How can a small helical protein grip a surface that mixes greasy side chains with charges and backbone groups? Covering nonpolar patches releases water, but any polar group buried along the way needs a new partner. Here that surface belongs to a Pseudoalteromonas protein containing the C-terminal domain of the Tn7 transposition protein TnsD, and the binder is a 71-residue minibinder.

Target: MYFNQSYTQQRTKRLDKVDWHERDLIYVKQFIKLRNAIELNLQAPRLTKNWYFLQSNISLSQIKHLKKLPLCKLFLNKFCETIEEYQCRRIAVACIFCDQHHQNYRHWHIQRLARLSKDRIRPLTAELLGCVVSNVSSG

Starting binder: MKKIRILKKLLDIFNRKLERAERSKKPNPEIIKYLKNAIIFILKLILMFIIREYDFYEEAEKIKGKNKKDE

Co-folded model of the target and the binder:
Amino acid sequence: MYFNQSYTQQRTKRLDKVDWHERDLIYVKQFIKLRNAIELNLQAPRLTKNWYFLQSNISLSQIKHLKKLPLCKLFLNKFCETIEEYQCRRIAVACIFCDQHHQNYRHWHIQRLARLSKDRIRPLTAELLGCVVSNVSSG
Amino acid sequence: MKKIRILKKLLDIFNRKLERAERSKKPNPEIIKYLKNAIIFILKLILMFIIREYDFYEEAEKIKGKNKKDE
Repeated sequence: MYFNQSYTQQRTKRLDKVDWHERDLIYVKQFIKLRNAIELNLQAPRLTKNWYFLQSNISLSQIKHLKKLPLCKLFLNKFCETIEEYQCRRIAVACIFCDQHHQNYRHWHIQRLARLSKDRIRPLTAELLGCVVSNVSSG
Repeated sequence: MKKIRILKKLLDIFNRKLERAERSKKPNPEIIKYLKNAIIFILKLILMFIIREYDFYEEAEKIKGKNKKDE
């Protein structure tokens, strides 16, 4: 019998019953750590629900249980990257690359570095791109 | 938090570009306007992410309070 003697009012995991509240807390803490670490991988793919589950070593089958995981559901609703946000991140990375390599901020160059198709650029992305592109053709 | 750091680095780049443009022997008001507009837009994105962060933690505490009450 494994028993921590001071552990009388703590939650106990039962083999025949899932403690969804405890699972929710464990998973959302893992998601928060992953989000905080993302700076180390600026070339990461779009940060989707599947990405958070896979990177946390959580089976994708758990996605069907999100109604039982309200903290995880809230986190994913707030912090999964939309296509626009992913595109904006890629534009920012492209601009940083151009600054580091002393390259002009031309529309075609930023778009190419960010791997953006003109037909797929979303409205917020197009606004950011327009704002960061230099109108001076010097290079 | 980390997306904000990328945007802050982008903001720093554009602030340096603006300072250089304003110190030019022949400042171009169109270039200065472009840089200021870019800086304002980047700041709006940073603010959006800061607000989203606060909203998450505020709502998360409400969810945690409900779960504790049900226990």

All structures and binding effects here come from computation, not laboratory measurement. Each candidate adds substitutions to the incumbent, the best design so far, and is compared with it. Target residues are labelled as such; all others are the binder's.

## Candidate 1: K3M and I6L

In the first helix, K3 has no steady partner and I6 rests on target L42. Is the K3M/I6L variant a poorer binder than the starting design?

Result: No, it is predicted to be better, and becomes the incumbent. M3 lies against target R89, while L6 reaches target A92, V93 and I96. Broader nonpolar coverage probably helps, though the credit cannot be divided.

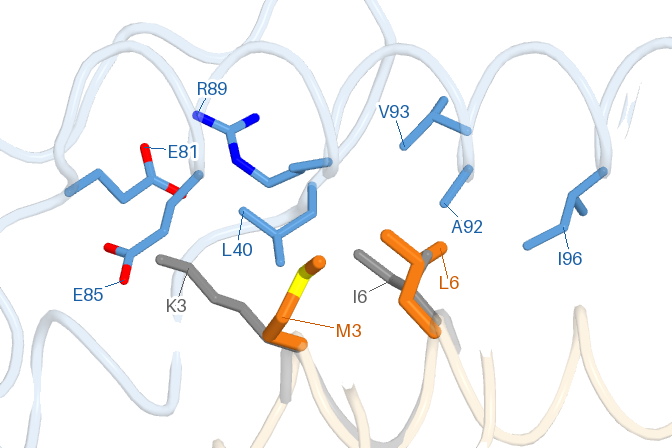
I6L and K3M near target R89, A92, V93 and I96, with old side chains gray, new ones orange and target residues blue. These views use one predicted model apiece and draw its polar contacts as dashes; the discussion ignores those that don't recur across predictions.

## Candidate 2: I13F and A38L

I13 touches target I96 and D99; A38, in the second helix, touches target C131. Is the I13F/A38L variant a stronger binder?

Result: No, it is predicted to be far weaker. F13 trades target I96 for Y105, L38 adds target L128, and neighbouring second-helix contacts disappear. The extra bulk may disturb a close fit.

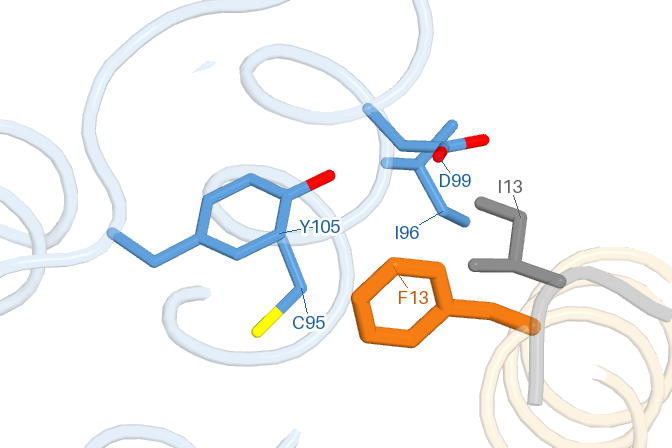
I13F with target C95, I96, D99 and Y105.

## Candidate 3: F41L and N67D

F41 covers target L124, E127, L128 and C131, and N67 hydrogen-bonds to target H21. Should F41L/N67D be considered a downgrade?

Result: No, it is a predicted lateral move, and the incumbent stays. L41 gives up only target L124. D67 keeps the hydrogen bond but sits near the like charge of target D24. An aromatic ring seems unnecessary at 41.

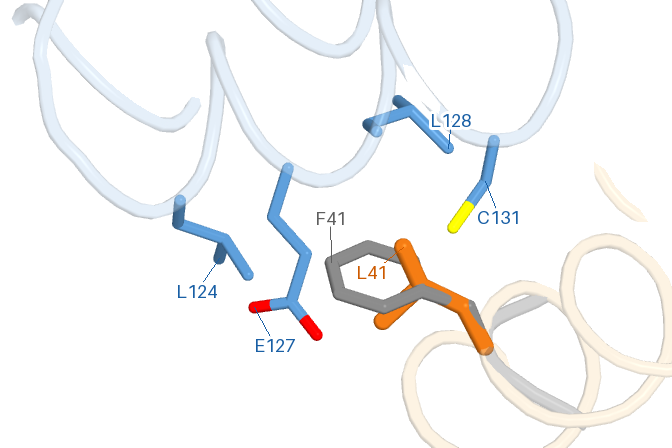
F41L with target L124, E127, L128 and C131.

## Candidate 4: F41Y and E53D

F41 sits on the patch around target L128, while E53 pairs with target R35 and touches target F79. Does F41Y/E53D improve recognition?

Result: No, predicted recognition worsens sharply. Y41 loses target L124, and A38 leaves target C131. D53 keeps its partners, but R52 now lies near target R35. Repulsion or a poorly accommodated hydroxyl could contribute, although these modest changes hardly explain so large a loss.

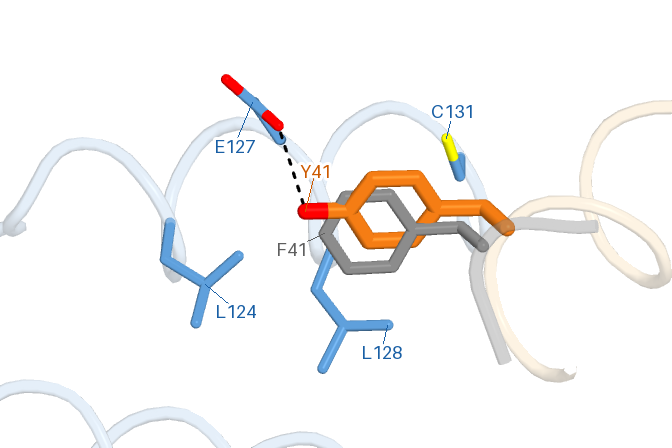
F41Y with target L124, E127, L128 and C131.

## Candidate 5: L6I and N67D

L6 contacts target A92, V93 and I96; N67 bonds to target H21. Is the L6I/N67D variant at least as good as the incumbent?

Result: Yes, it is predicted to match it, without replacing it. I6 settles on target L42 and R89, nearby K2 changes partners, and D67 again keeps its bond. Either isomer appears workable at 6, hinting that K3M mattered in the first candidate.

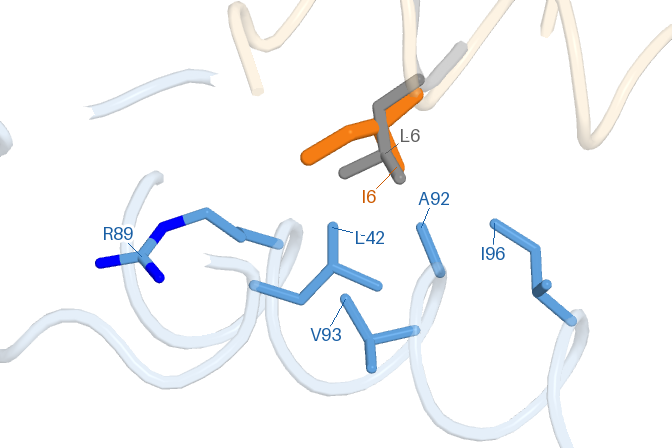
L6I with target L42, R89, A92, V93 and I96.

## Candidate 6: K17W and F56W

K17 leans on target Y105, and F56 nestles among target I32, L74, F75, K78 and F79. Will the target be bound less tightly after K17W/F56W?

Result: Yes, less tightly in the prediction. W17 moves to target V132 and N135, W56 exchanges target K78 for V28, and F14 loses target Y105. Either large ring may unsettle its neighbours.

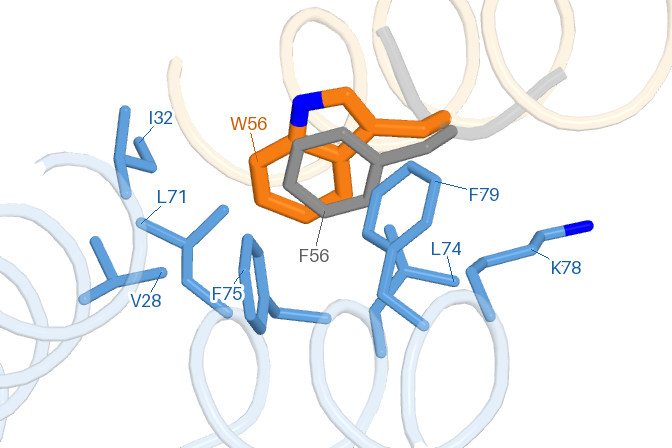
F56W with target V28, I32, L74, F75, K78 and F79.

## Candidate 7: Y34Q and F41L

Y34 lies along target residues 131–134, hydrogen-bonding to the backbone of target V132; F41 covers the patch around target L128. Is the Y34Q/F41L variant a poorer binder?

Result: No, it is predicted to be better, and becomes the incumbent. Q34 bonds to the backbone of target G130, C131 and V133, L41 retains target E127 and L128, and K2 gains a backbone bond to target I38. Since F41L made little difference alongside N67D, the likelier contributor is glutamine, whose amide can both donate and accept hydrogen bonds.

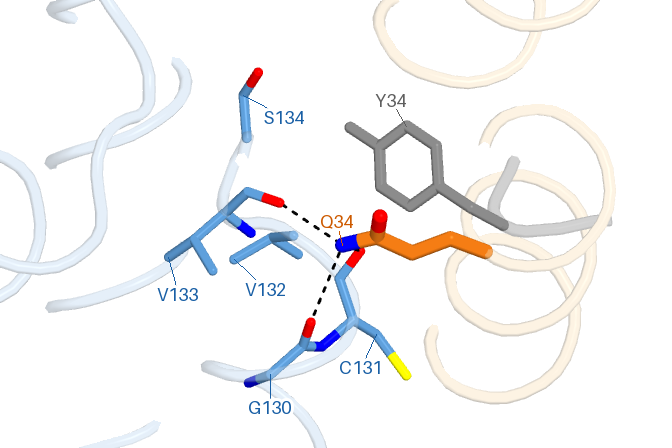
Y34Q with target G130, C131, V132, V133 and S134.

## Candidate 8: K9R and A60G

K9 rests on target I96, while A60 only grazes target L71 and L74. Is the K9R/A60G variant a stronger binder?

Result: No, it is predicted to be weaker. Both positions keep their partners, though K2 loses its backbone bond. The contacts explain little; glycine's tendency to destabilize helices is one possible cause.

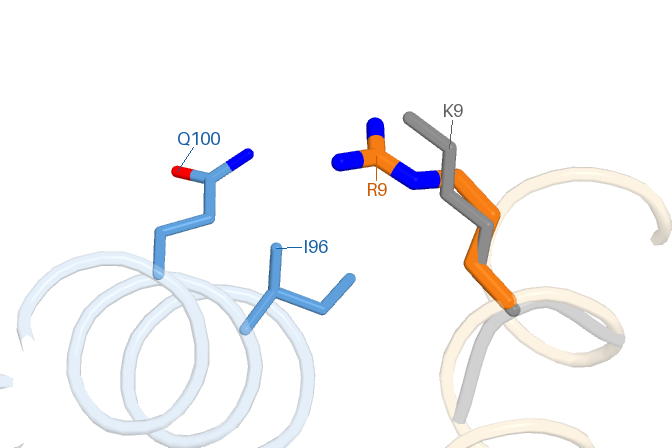
K9R with target I96 and Q100.

## Candidate 9: F49Y and Y54N

F49 just brushes target E85, and Y54 has no lasting target contact. Would F49Y/Y54N count as a downgrade?

Result: No, the predicted move is sideways, and the incumbent stays. Y49 remains marginal and N54 unengaged, which probably explains the tolerance.

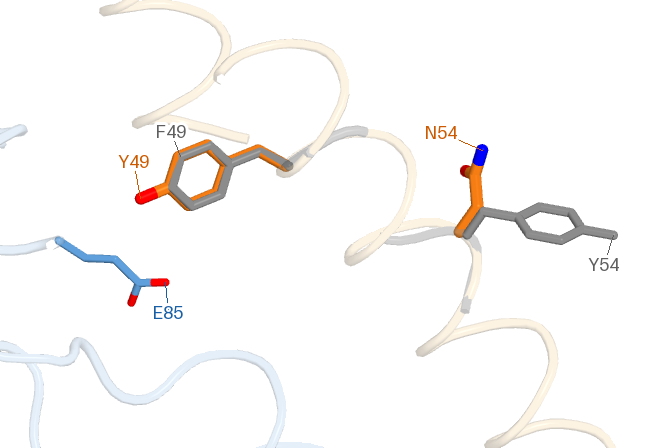
F49Y and Y54N with target E85.

## Candidate 10: L6V and L41N

Both leucines make nonpolar contacts, L6 with target A92, V93 and I96, and L41 with target E127 and L128. Does L6V/L41N improve recognition?

Result: No, predicted recognition is much worse. V6 reaches only target L42, and polar N41 scarcely meets target E127 and C131. Losing nonpolar coverage on both helices is the likely cost.

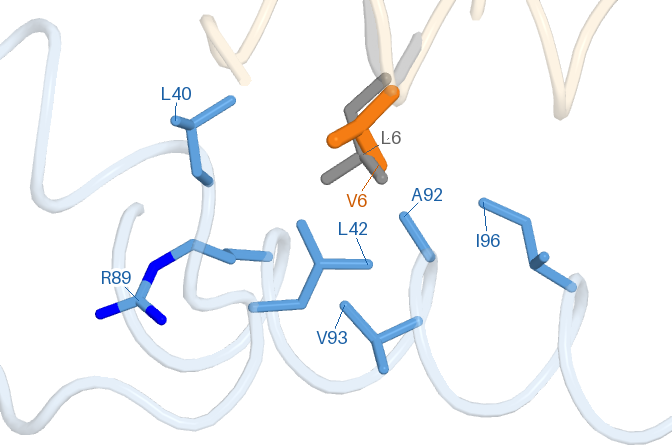
L6V with target L40, L42, R89, A92, V93 and I96.

## Candidate 11: I13Y and E53F

I13 contacts target I96 and D99; E53 forms a salt bridge with target R35. Does the I13Y/E53F variant at least equal the incumbent?

Result: No, it is predicted to fall far short. Y13 leaves target I96 for Y105, which F14 and K17 both lose. F53 has no salt bridge and only skims target F79. The resemblance to I13F suggests that rings fit badly at 13, though neither was tested alone.

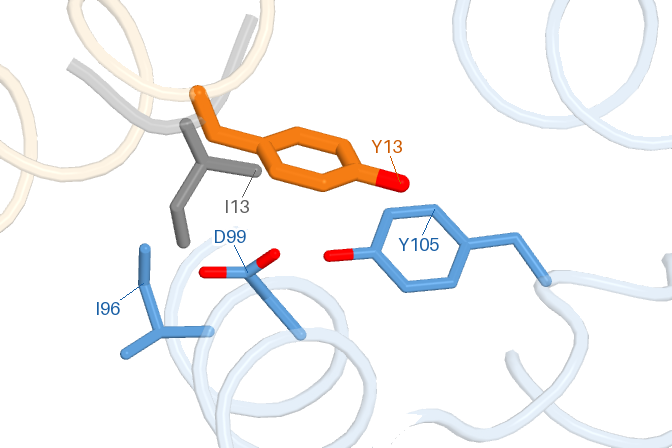
I13Y with target I96, D99 and Y105.

## Candidate 12: K2R and E53M

K2 touches target N36, A37 and L40 and bonds to the backbone of target I38; E53 pairs with target R35. Will K2R/E53M loosen the hold on the target?

Result: No, the predicted hold is about equal, and the incumbent stays. R2 adds a backbone bond to target N36, while M53 forfeits the salt bridge. That bridge may be dispensable, or R2 may compensate.

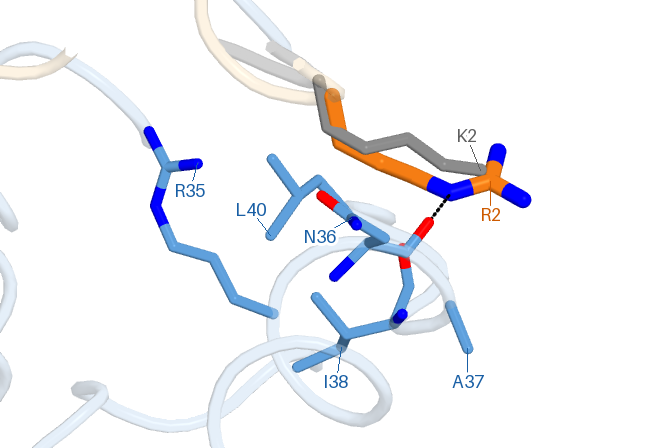
K2R with target R35, N36, A37, I38 and L40.

## Candidate 13: K17R and R52E

K17 touches target Y105. R52 lies against target K78 and F79, bonds to the former's backbone and pairs with target E85. Is the K17R/R52E variant a poorer binder?

Result: Yes, far poorer by prediction. R17 keeps its contact and adds a backbone bond to target V132. E52 pairs with target K78 but loses arginine's other interactions, making the charge reversal the likelier cause.

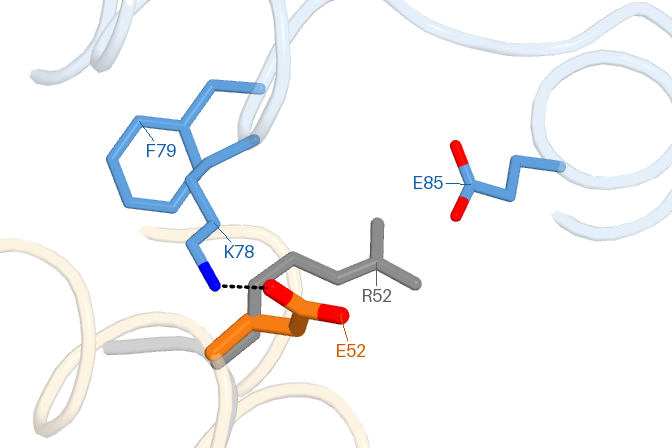
R52E with target K78, F79 and E85.

## Candidate 14: F14G and R52M

F14 contacts target Y105 and V132, while R52 links target K78, F79 and E85. Is the F14G/R52M variant a stronger binder?

Result: No, it is predicted to be weaker. G14 makes no steady contact, and M52 keeps only target F79. Losing either the ring or arginine's polar bonds could account for this.

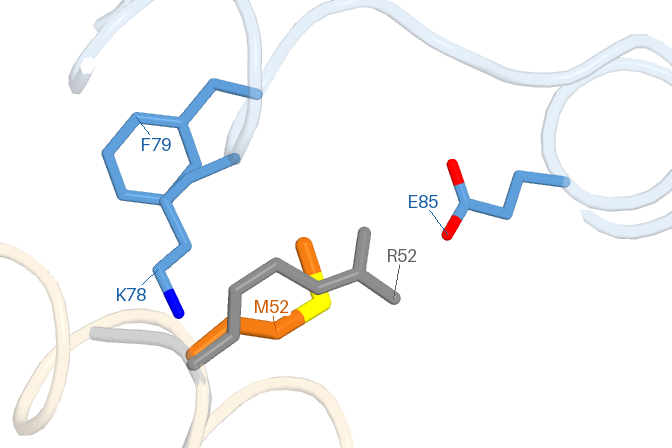
R52M with target K78, F79 and E85.

## Candidate 15: M3Q and L10R

M3 rests on target R89, and L10 on target A92 and C95. Should M3Q/L10R be considered a downgrade?

Result: Yes, a large predicted downgrade. Q3 bonds to target E81, and R10 to target D99 and Y105, but K9 and I13 both lose target I96. The new polar bonds apparently cannot repay the disrupted packing.

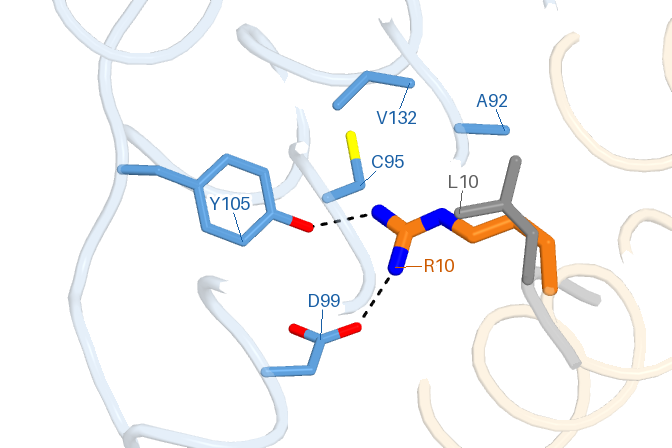
L10R with target A92, C95, D99, Y105 and V132.

## Candidate 16: L41V and E59F

L41 contacts target E127 and L128; E59 touches target L74. Does L41V/E59F improve recognition?

Result: No, predicted recognition worsens. V41 adds target C131, and F59 reaches target V28, I32, F75 and F79, but the binder shifts and R52 and E53 lose their packing. The new ring may be competing for the patch F56 already uses.

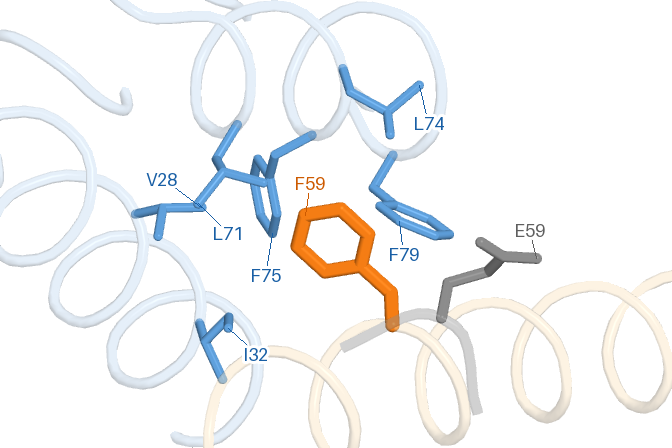
E59F with target V28, I32, L74, F75 and F79, the old binder overlaid on the new pose.

## Candidate 17: L41E and I63V

L41 lies on target E127 and L128, and I63 on target P70, L71 and L74. Is the L41E/I63V variant at least as good as the incumbent?

Result: No, it is predicted to fall short. E41 puts a negative charge beside target E127, and the shorter V63 loses target L74. Repulsion and thinner packing are both plausible causes.

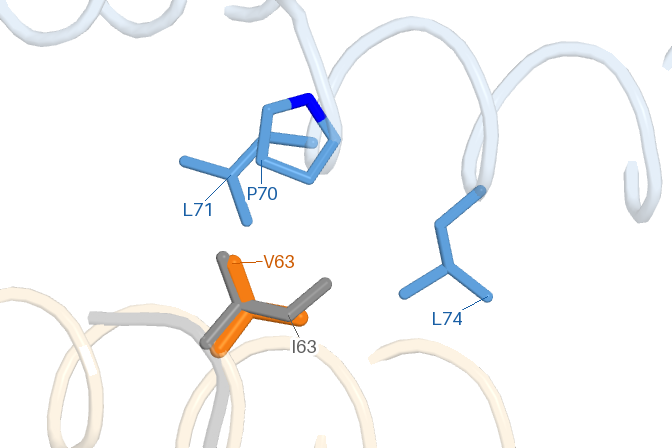
I63V with target P70, L71 and L74.

## What the target asks of a binder

The best design is candidate 7, which carries K3M, I6L, Y34Q and F41L. It is predicted to bind better than the start, with a confidently modelled interface.

Final binder: MKMIRLLKKLLDIFNRKLERAERSKKPNPEIIKQLKNAIILILKLILMFIIREYDFYEEAEKIKGKNKKDE

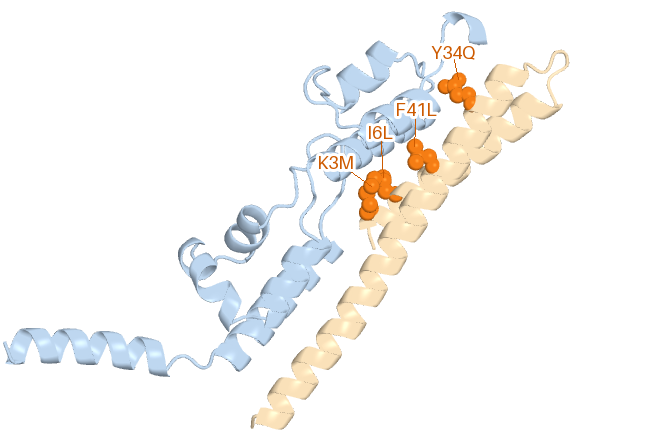
The final complex, with the target pale blue, the binder pale orange and side chains that differ from the start as orange spheres.

Along the first helix, the predictions favor nonpolar side chains of moderate size: methionine at 3 against target R89, and leucine or isoleucine at 6, leucine at 10 and isoleucine at 13 around target A92 to I96. F14 covers target Y105 and V132.

Along the second helix, they favor glutamine at 34 for the target backbone near C131, a small residue at 38, and leucine or phenylalanine at 41. Arginine at 52 links target K78 and E85, while F56 and I63 cover the nonpolar surface around target L74. Positions 49, 54 and 67 appear more forgiving.

The predictions disfavor rings at 13 and 59, tryptophans at 17 and 56, polar residues at 10 and 41, replacement of R52, and glycine within the helices. Because the substitutions came in pairs, these single-position preferences remain inferences. Across the series, new contacts tend not to pay when they cost established packing.